# Fitting an Antibody to a Bacterial ABM Domain

How does an antibody grip a surface where greasy side chains lie among amides and acids? Covering nonpolar groups is usually favorable, but a polar group stripped of water needs a new partner. That is the problem posed by this site on a bacterial ABM domain-containing protein.

Target sequence: MANITVLVSYRSLPDQIDLAKRDLTSLIATVQAIEADCGGITLLQDANDPTRFTLFENWPSQAVFLGPHMQQPHIQAFIQKAGAFLAGPPDISFWHPASRP

Starting antibody Fv: VH: QVQLVQSGAEVKKPGASVKVSCKASGYTFLWPGVNWVRQAPGQGLEWMGEILLSNGSTYYDEKFQGRVTMTRDTSISTAYMELSRLRSDDTAVYYCAREGQDDGHIAFYWGQGTTVTVSS VL: DIQMTQSPSFLSASVGDRVTITCRASQSIKSYLAWYQQKPEKAPKRLIYKASTLDSGVPSRFSGSGSGTEFTLTISSLQPEDFATYYCQQDLSNPRTFGQGTKLEIK

The predicted pose of the binder on its target:
């Protein structure tokens, strides 16, 4: 039963790049502190478009990410505030390694 | 408030196909995935599969592989489940379900169900 | 696939009783288990997710516990509206299998 890699991509509102980065960083810290099954999250910012952010995440499964993880109070609290600095819902995709490093 | 409204009851003959729709209304954009679950008369719940609304990716239970197709049209907030080569034991109520948040409350929402009857 | 087995399949109880329903997974699902209630002719309603977290609006008389392979749903003081069929579902991996159900009837 292999872990899953999750890519979560957001676009910030044009004037809210710093707030988006700050709040995404804070969310990541909270997730890693509270959710023992989180295998790690890296925040990436697009080199050519500073409004675009991608979270590279490791989780036990797609089912866990979409259900129990997304239901956590800290995730729900983030979603309620996100409209102030994010332009819309994220693009979420699920991946397995295709080759060994 | 989040509501999932499904298409109406269907009566089909063996060998036919059925396509059930599930339209979301209210505040529904929290989760990209829609689950499909069925329940035969007097029986328990049976998970059929899942479709991600963001990219259309699907996972089907092997029991339905080759007969089920799940699609979505995000422009009208609607997911679809089509089951082909129907048999009498496909007679069931078919539900769509998804996680959501309504006025700050986390919940798991179910459609009202679509009765599909397969009889000759 | 992860098999989910509920016990008992059928339970008779009176208003005010404390009842416990058990769900067993064929392999560890950690805490990734949900509980659902279904009344006749109605869609199911989720009560609990992640083994012990109550969904919004669910009365505090419902509680869940367990991890690994053994889980329980407890209703501390049955009310008339609690007579229903209860299902567990594992949320660790697809397919997200259900238990066979426990029908709770008035004695």
């Amino acid at each position: 039963m292999a872990n899953i890699t999750v890519l979560v991509s957001y676009r910030s509102l044009p004037d809210q790049i710093d707030l988006a980065k700050r709040d995404l960083t804070s969310l990541i810290a909270t997730v890693q502190a509270i959710e023992a099954d989180c295998g790690g999250i890296t925040l990436l910012q697009d080199a050519n478009d500073p409004t675009r952010f991608t979270l590279f995440e490791n989780w036990p499964s797609q089912a866990v990410f979409l259900g129990p993880h997304m239901q956590q109070p800290h995730i729900q609290a983030f979603i309620q505030k996100a409209g102030a600095f994010l332009a819309g819902p994220p693009d979420i995709s699920f991946w397995h390694p295709a080759s060994r490093p | 408030q989040v509501q999932l409204v499904q298409s109406g009851a269907e009566v089909k003959k063996p060998g036919a196909s059925v396509k059930v729709s599930c339209k979301a209304s209210g505040y529904t954009f929290l989760w990209p995935g829609v689950n499909w679950v069925r329940q035969a008369p007097g029986q328990g719940l049976e998970w059929m599969g899942e479709i991600l609304l963001s990219n259309g990716s699907t996972y089907y239970d092997e029991k339905f592989q080759g007969r089920v197709t799940m699609t979505r049209d995000t422009s009208i907030s609607t997911a679809y489940m089509e089951l082909s080569r129907l048999r009498s034991d496909d007679t069931a109520v078919y539900y769509c379900a998804r996680e959501g948040q309504d006025d700050g409350h986390i919940a798991f929402y179910w459609g009202q169900g679509t009765t599909v009857t397969v009889s000759s | 696939d992860i098999q989910m087995t509920q016990s008992p399949s059928f339970l008779s109880a009176s208003v005010g009783d404390r009842v416990t329903i058990t769900c067993r997974a064929s392999q560890s699902i950690k805490s990734y288990l949900a509980w659902y209630q279904q009344k006749p002719e109605k869609a199911p309603k989720r009560l609990i997710y992640k083994a012990s977290t109550l969904d919004s609006g669910v009365p505090s008389r419902f509680s869940g516990s367990g991890s690994g392979t053994e889980f329980t749903l407890t209703i501390s003081s049955l009310q008339p509206e609690d007579f229903a069929t209860y299902y567990c579902q594992q949320d660790l991996s697809n397919p997200r299998t259900f238990g066979q159900g426990t029908k709770l009837e008035i004695k």

Nobody has measured binding here; every structure and outcome is a computed prediction. HC and LC mark the antibody's heavy and light chains, numbered sequentially along each chain shown. Each round is compared with the running best, initially the starting design.

## Round 1: HC Pro32Ala

Judge the HC Pro32Ala variant: does binding to the target drop?

Prediction: Yes, it drops. This CDR-H1 proline rests against target Leu66 and Ile92, while the alanine variant cannot be placed reliably. Alanine is smaller and more flexible, so it may cost both packing and loop shape. Proline stays.

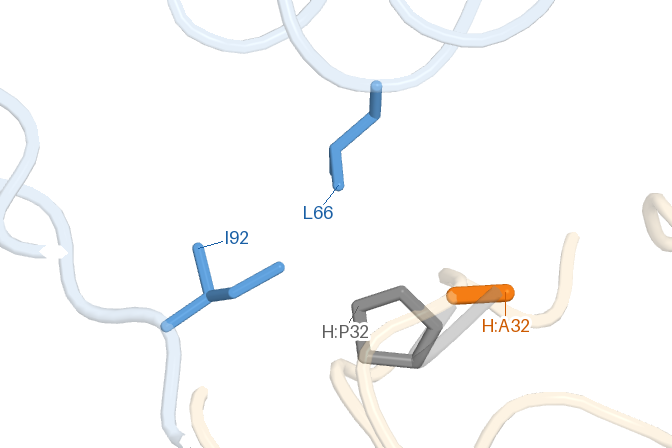
HC Pro32Ala laid onto the earlier pose, with the old side chain gray, the new one orange, and target Leu66 and Ile92 blue. Only one of the repeated predictions is pictured each time, with dashes for its possible hydrogen bonds; the text goes by what most predictions agree on, which may be fewer bonds.

## Round 2: LC Asp91Met

A quick check on LC Asp91Met: gain, loss, or wash?

Prediction: Loss. In CDR-L3, aspartate touches target Pro68 and shares a backbone-to-backbone hydrogen bond with target Val64. Methionine leaves the binding geometry uncertain, hinting that a nonpolar chain cannot stand in for the acid. We keep aspartate.

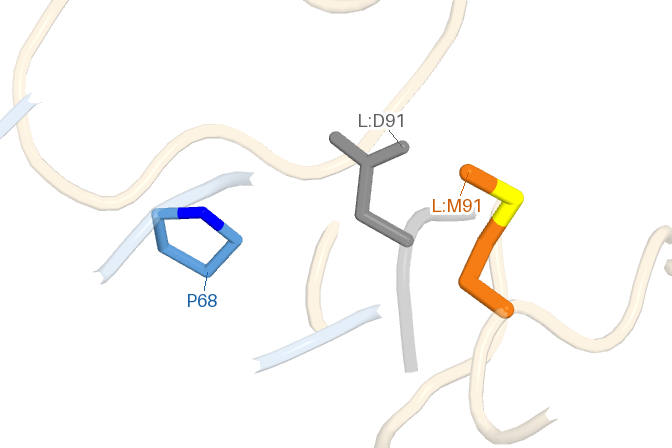
LC Asp91Met beside target Pro68.

## Round 3: LC Asp91Glu

Is the LC Asp91Glu variant going to bind the target worse?

Prediction: No, far better. Glutamate still meets target Pro68, though the backbone hydrogen bond disappears, and HC Phe29 gains contact with target Gly88. Carrying the same charge one carbon farther out may let the antibody settle more comfortably. This becomes the running best.

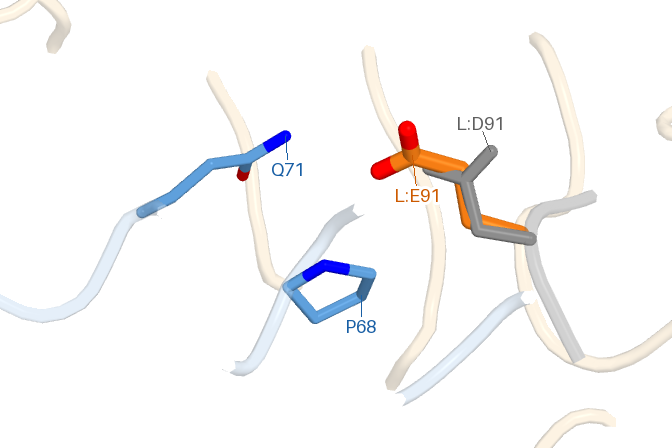
LC Asp91Glu with target Pro68 and Gln71.

## Round 4: LC Tyr32Trp

Evaluate LC Tyr32Trp: better binder, worse binder, or equivalent?

Prediction: A far worse binder. This CDR-L1 tyrosine hydrogen-bonds to target Asp37 and lies against that residue, Val64 and Pro68. With tryptophan, no dependable pose emerges. Its larger ring lacks the hydroxyl and probably cannot reproduce that arrangement. Tyrosine stays.

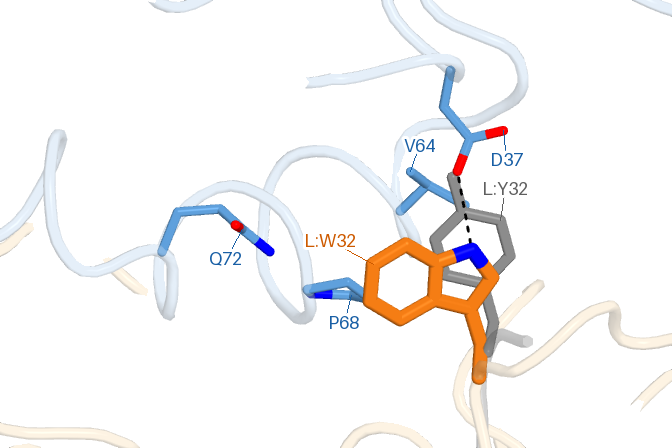
LC Tyr32Trp among target Asp37, Val64, Pro68 and Gln72.

## Round 5: LC Arg96Tyr

Does LC Arg96Tyr make the antibody less effective at binding?

Prediction: Yes, much less effective. The CDR-L3 arginine leans on target Ala63, whereas the tyrosine variant finds no convincing placement. That modest contact hardly explains so large a loss; charge or flexibility may matter. We retain arginine.

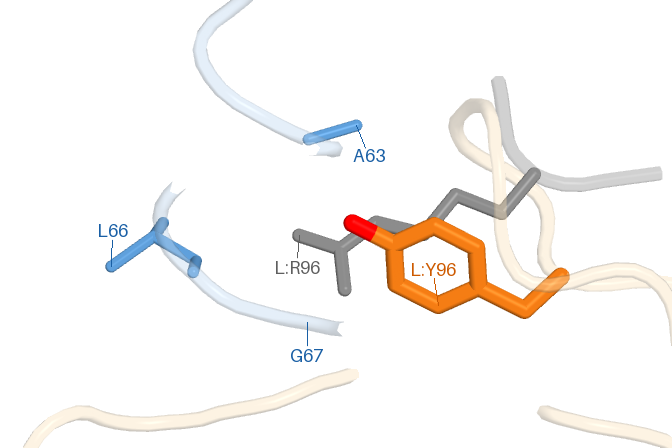
LC Arg96Tyr near target Ala63, Leu66 and Gly67.

## Round 6: HC Phe29Met

What is the verdict on HC Phe29Met?

Prediction: Roughly neutral. In CDR-H1, phenylalanine covers target Ile79, Gly88, Pro89 and Pro90. Methionine only grazes Ile79, and HC Glu99 stops packing against target Gln71. The ring's contacts apparently contribute little overall. The running best stands.

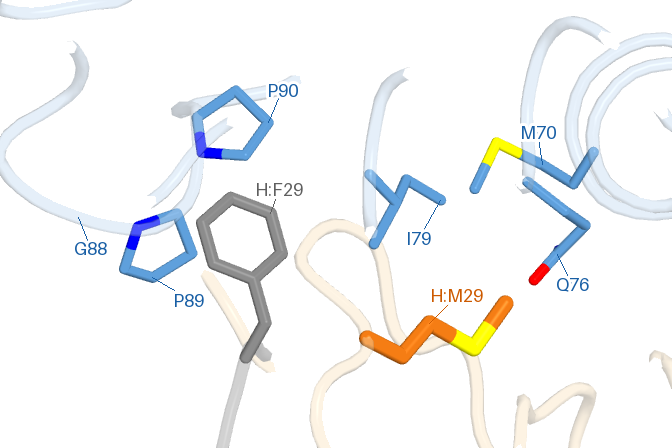
HC Phe29Met with target Ile79, Gly88, Pro89 and Pro90.

## Round 7: HC Glu99Leu

Judge HC Glu99Leu: does binding drop?

Prediction: No, it climbs. The CDR-H3 glutamate both touches and hydrogen-bonds to target Gln71; leucine keeps only the packing. Elsewhere, HC Phe29, HC Gln101 and LC Arg46 lose their packing against target Gly88, Gln80 and Gln71, respectively. Lost contacts do not explain a gain, but burying the acid may cost more than its hydrogen bond repays. Leucine is carried forward.

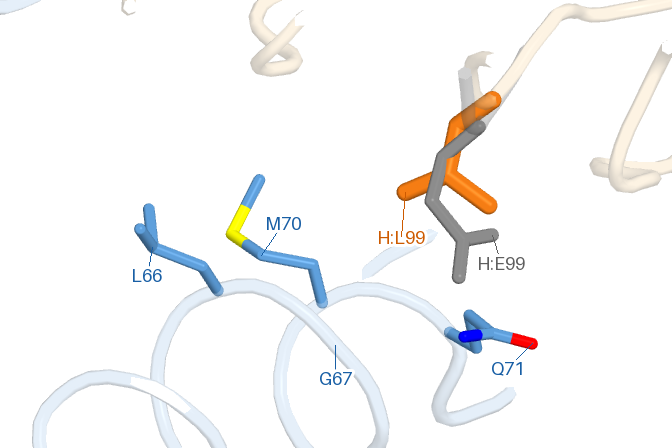
HC Glu99Leu beside target Leu66, Gly67, Met70 and Gln71.

## Round 8: HC Ser54Thr + HC Gly104Ala

A quick check on HC Ser54Thr + HC Gly104Ala: gain, loss, or wash?

Prediction: Wash. In CDR-H2, serine brushes target Pro90, and threonine brushes Ile92 as well. In CDR-H3, glycine and alanine both hydrogen-bond to target Gln80 through their backbone. Together the added methyl groups seem merely tolerated, and neither is kept.

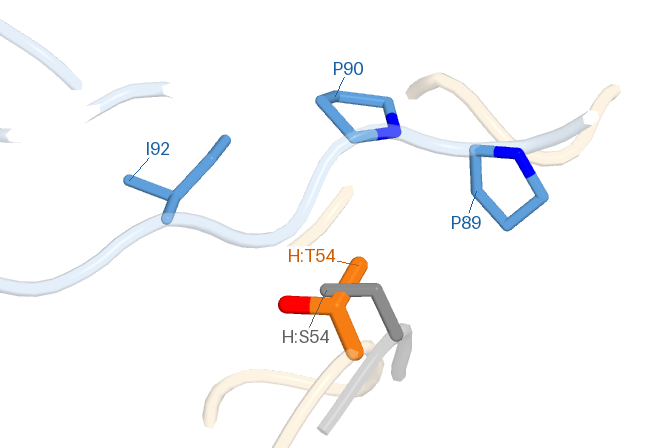
HC Ser54Thr near target Pro89, Pro90 and Ile92.

## Round 9: HC Trp31Tyr

Is the HC Trp31Tyr variant going to bind worse?

Prediction: No, about equally. This CDR-H1 tryptophan nestles among target Tyr10, Phe78, Ile79, Pro89 and Pro90. Tyrosine contacts target Met70, Ile79 and Pro90 and hydrogen-bonds to Tyr10, perhaps compensating for its smaller ring. Tryptophan remains.

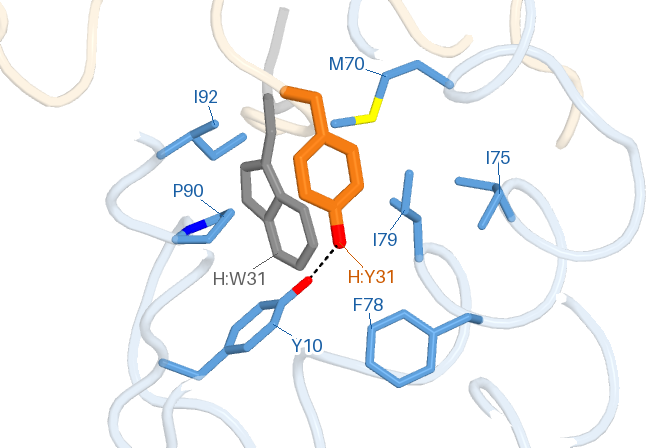
HC Trp31Tyr among target Tyr10, Met70, Phe78, Ile79 and Pro90.

## Round 10: LC Glu91Arg

Evaluate LC Glu91Arg: better binder, worse binder, or equivalent?

Prediction: A much worse binder. Glutamate sits against target Pro68, but arginine yields no trustworthy pose. With methionine also trailing both acids, this position seems to prefer negative charge, although no salt bridge to the target accounts for it. Glutamate stays.

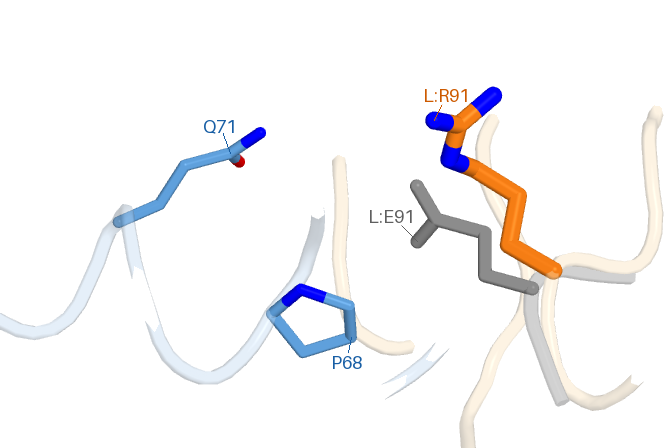
LC Glu91Arg with target Pro68 and Gln71.

## Round 11: HC Ile106Phe

Does HC Ile106Phe make the antibody less effective at binding?

Prediction: No, about equally effective. The CDR-H3 isoleucine touches target Gln76, and phenylalanine also reaches target Ile79. There seems to be room for a ring but little reward for it, so we keep isoleucine.

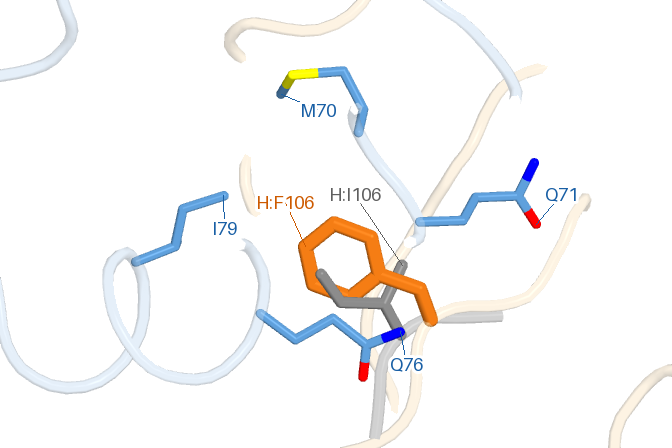
HC Ile106Phe near target Met70, Gln71, Gln76 and Ile79.

## Round 12: LC Tyr32Phe

Your verdict on LC Tyr32Phe?

Prediction: Strongly detrimental. Phenylalanine preserves the packing against target Asp37, Val64 and Pro68 but loses the hydrogen bond to Asp37. A new salt bridge from LC Lys50 to that acid fails to compensate. Since tryptophan also fares badly, a precisely placed hydroxyl looks important. Tyrosine is retained.

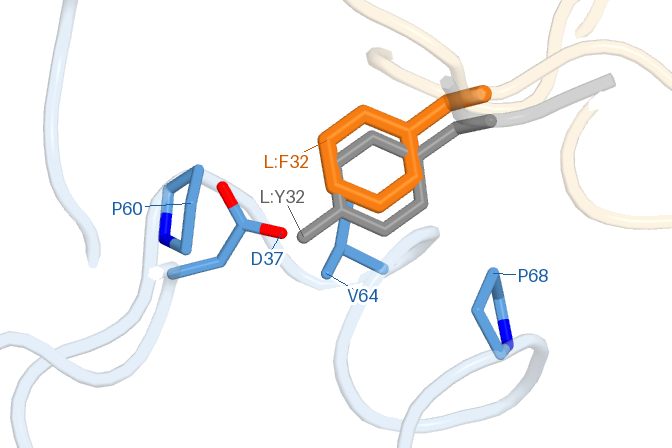
LC Tyr32Phe among target Asp37, Pro60, Val64 and Pro68.

## Round 13: HC Leu99Gln

Judge HC Leu99Gln: does binding drop?

Prediction: No, it holds about steady. Glutamine lies against target Gln71, as leucine does, and adds a hydrogen bond. Because glutamine resembles glutamate without the charge, neutrality probably matters more here than greasiness. Leucine stays.

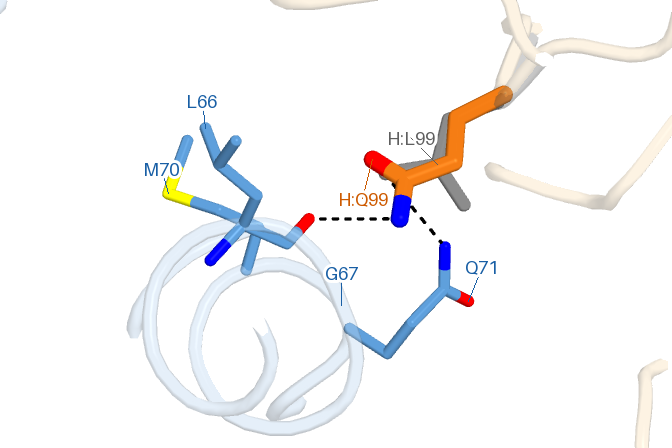
HC Leu99Gln beside target Leu66, Gly67, Met70 and Gln71.

## Round 14: HC Pro32Tyr + HC Tyr59Phe

Now check HC Pro32Tyr + HC Tyr59Phe: gain, loss, or wash?

Prediction: Gain. In the running best, HC Pro32 no longer makes any consistent target contact; tyrosine reaches target Met70 and Ile79 and hydrogen-bonds to Gln76. In CDR-H2, HC Tyr59 touches target Gln62, while phenylalanine adds target Leu66 and Phe94. HC Gln101 regains target Gln80, and LC Tyr49 loses its hydrogen bond to the backbone of target Gln71.

Both edits plausibly cover more nonpolar surface, but we cannot credit either alone. The pair enters the running best.

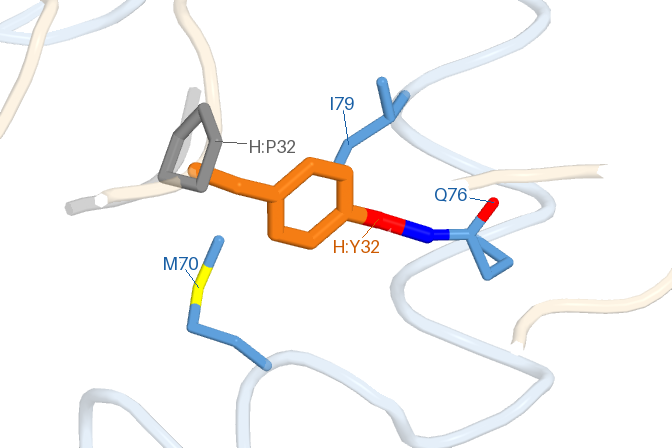
HC Pro32Tyr with target Met70, Gln76 and Ile79.

## Round 15: HC Phe29Ser

Is the HC Phe29Ser variant going to bind worse?

Prediction: No, better. Phenylalanine by now rests only on target Ile79, which serine scarcely reaches. HC Trp31 gains target Leu86, while HC Leu99 loses a contact with target Met70. A small residue may give the neighboring rings room to settle, which the bulkier methionine, tried in an earlier setting, might not. Serine is adopted.

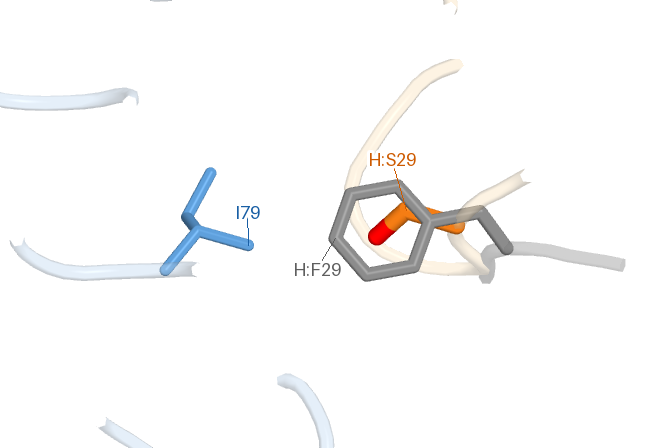
HC Phe29Ser beside target Ile79.

## What does this target want?

The overall best carries LC Asp91Glu + HC Glu99Leu + HC Pro32Tyr + HC Tyr59Phe + HC Phe29Ser. It is predicted to bind far better than the start, with a confidently modelled interface.

Final sequence: VH: QVQLVQSGAEVKKPGASVKVSCKASGYTSLWYGVNWVRQAPGQGLEWMGEILLSNGSTFYDEKFQGRVTMTRDTSISTAYMELSRLRSDDTAVYYCARLGQDDGHIAFYWGQGTTVTVSS VL: DIQMTQSPSFLSASVGDRVTITCRASQSIKSYLAWYQQKPEKAPKRLIYKASTLDSGVPSRFSGSGSGTEFTLTISSLQPEDFATYYCQQELSNPRTFGQGTKLEIK

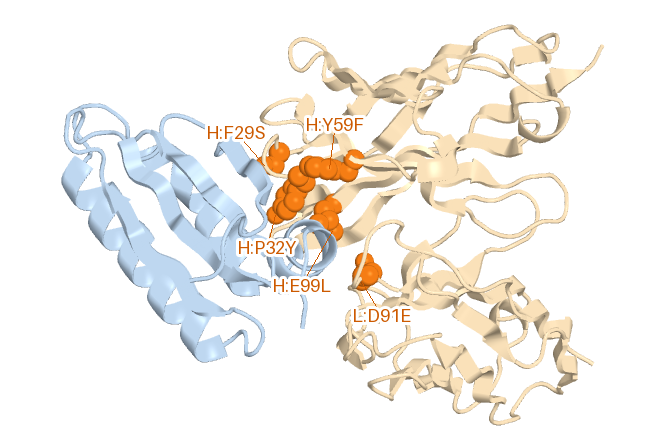
The whole final complex, with the target pale blue, the antibody pale orange, and side chains that differ from the start as orange spheres.

On the light chain, the predictions favor specific chemistry: LC Tyr32 with its hydroxyl on target Asp37, which also pairs with LC Lys30; LC Glu91 against target Pro68; and LC Arg96 beside target Ala63.

On the heavy chain, they favor aromatic rings over nonpolar patches: tryptophan or tyrosine at HC 31 near target Ile79 and Pro90, and, as a pair, HC Tyr32 on target Met70 and Ile79 with HC Phe59 on target Leu66 and Phe94. They also prefer an uncharged HC 99 facing target Gln71 and a small HC 29, while HC 54, 104 and 106 tolerate the edits tried.

What should we avoid? The predictions argue against losing the hydroxyl at LC 32, removing or reversing the charge at LC 91, and placing tyrosine at LC 96, alanine at HC 32 or glutamate at HC 99.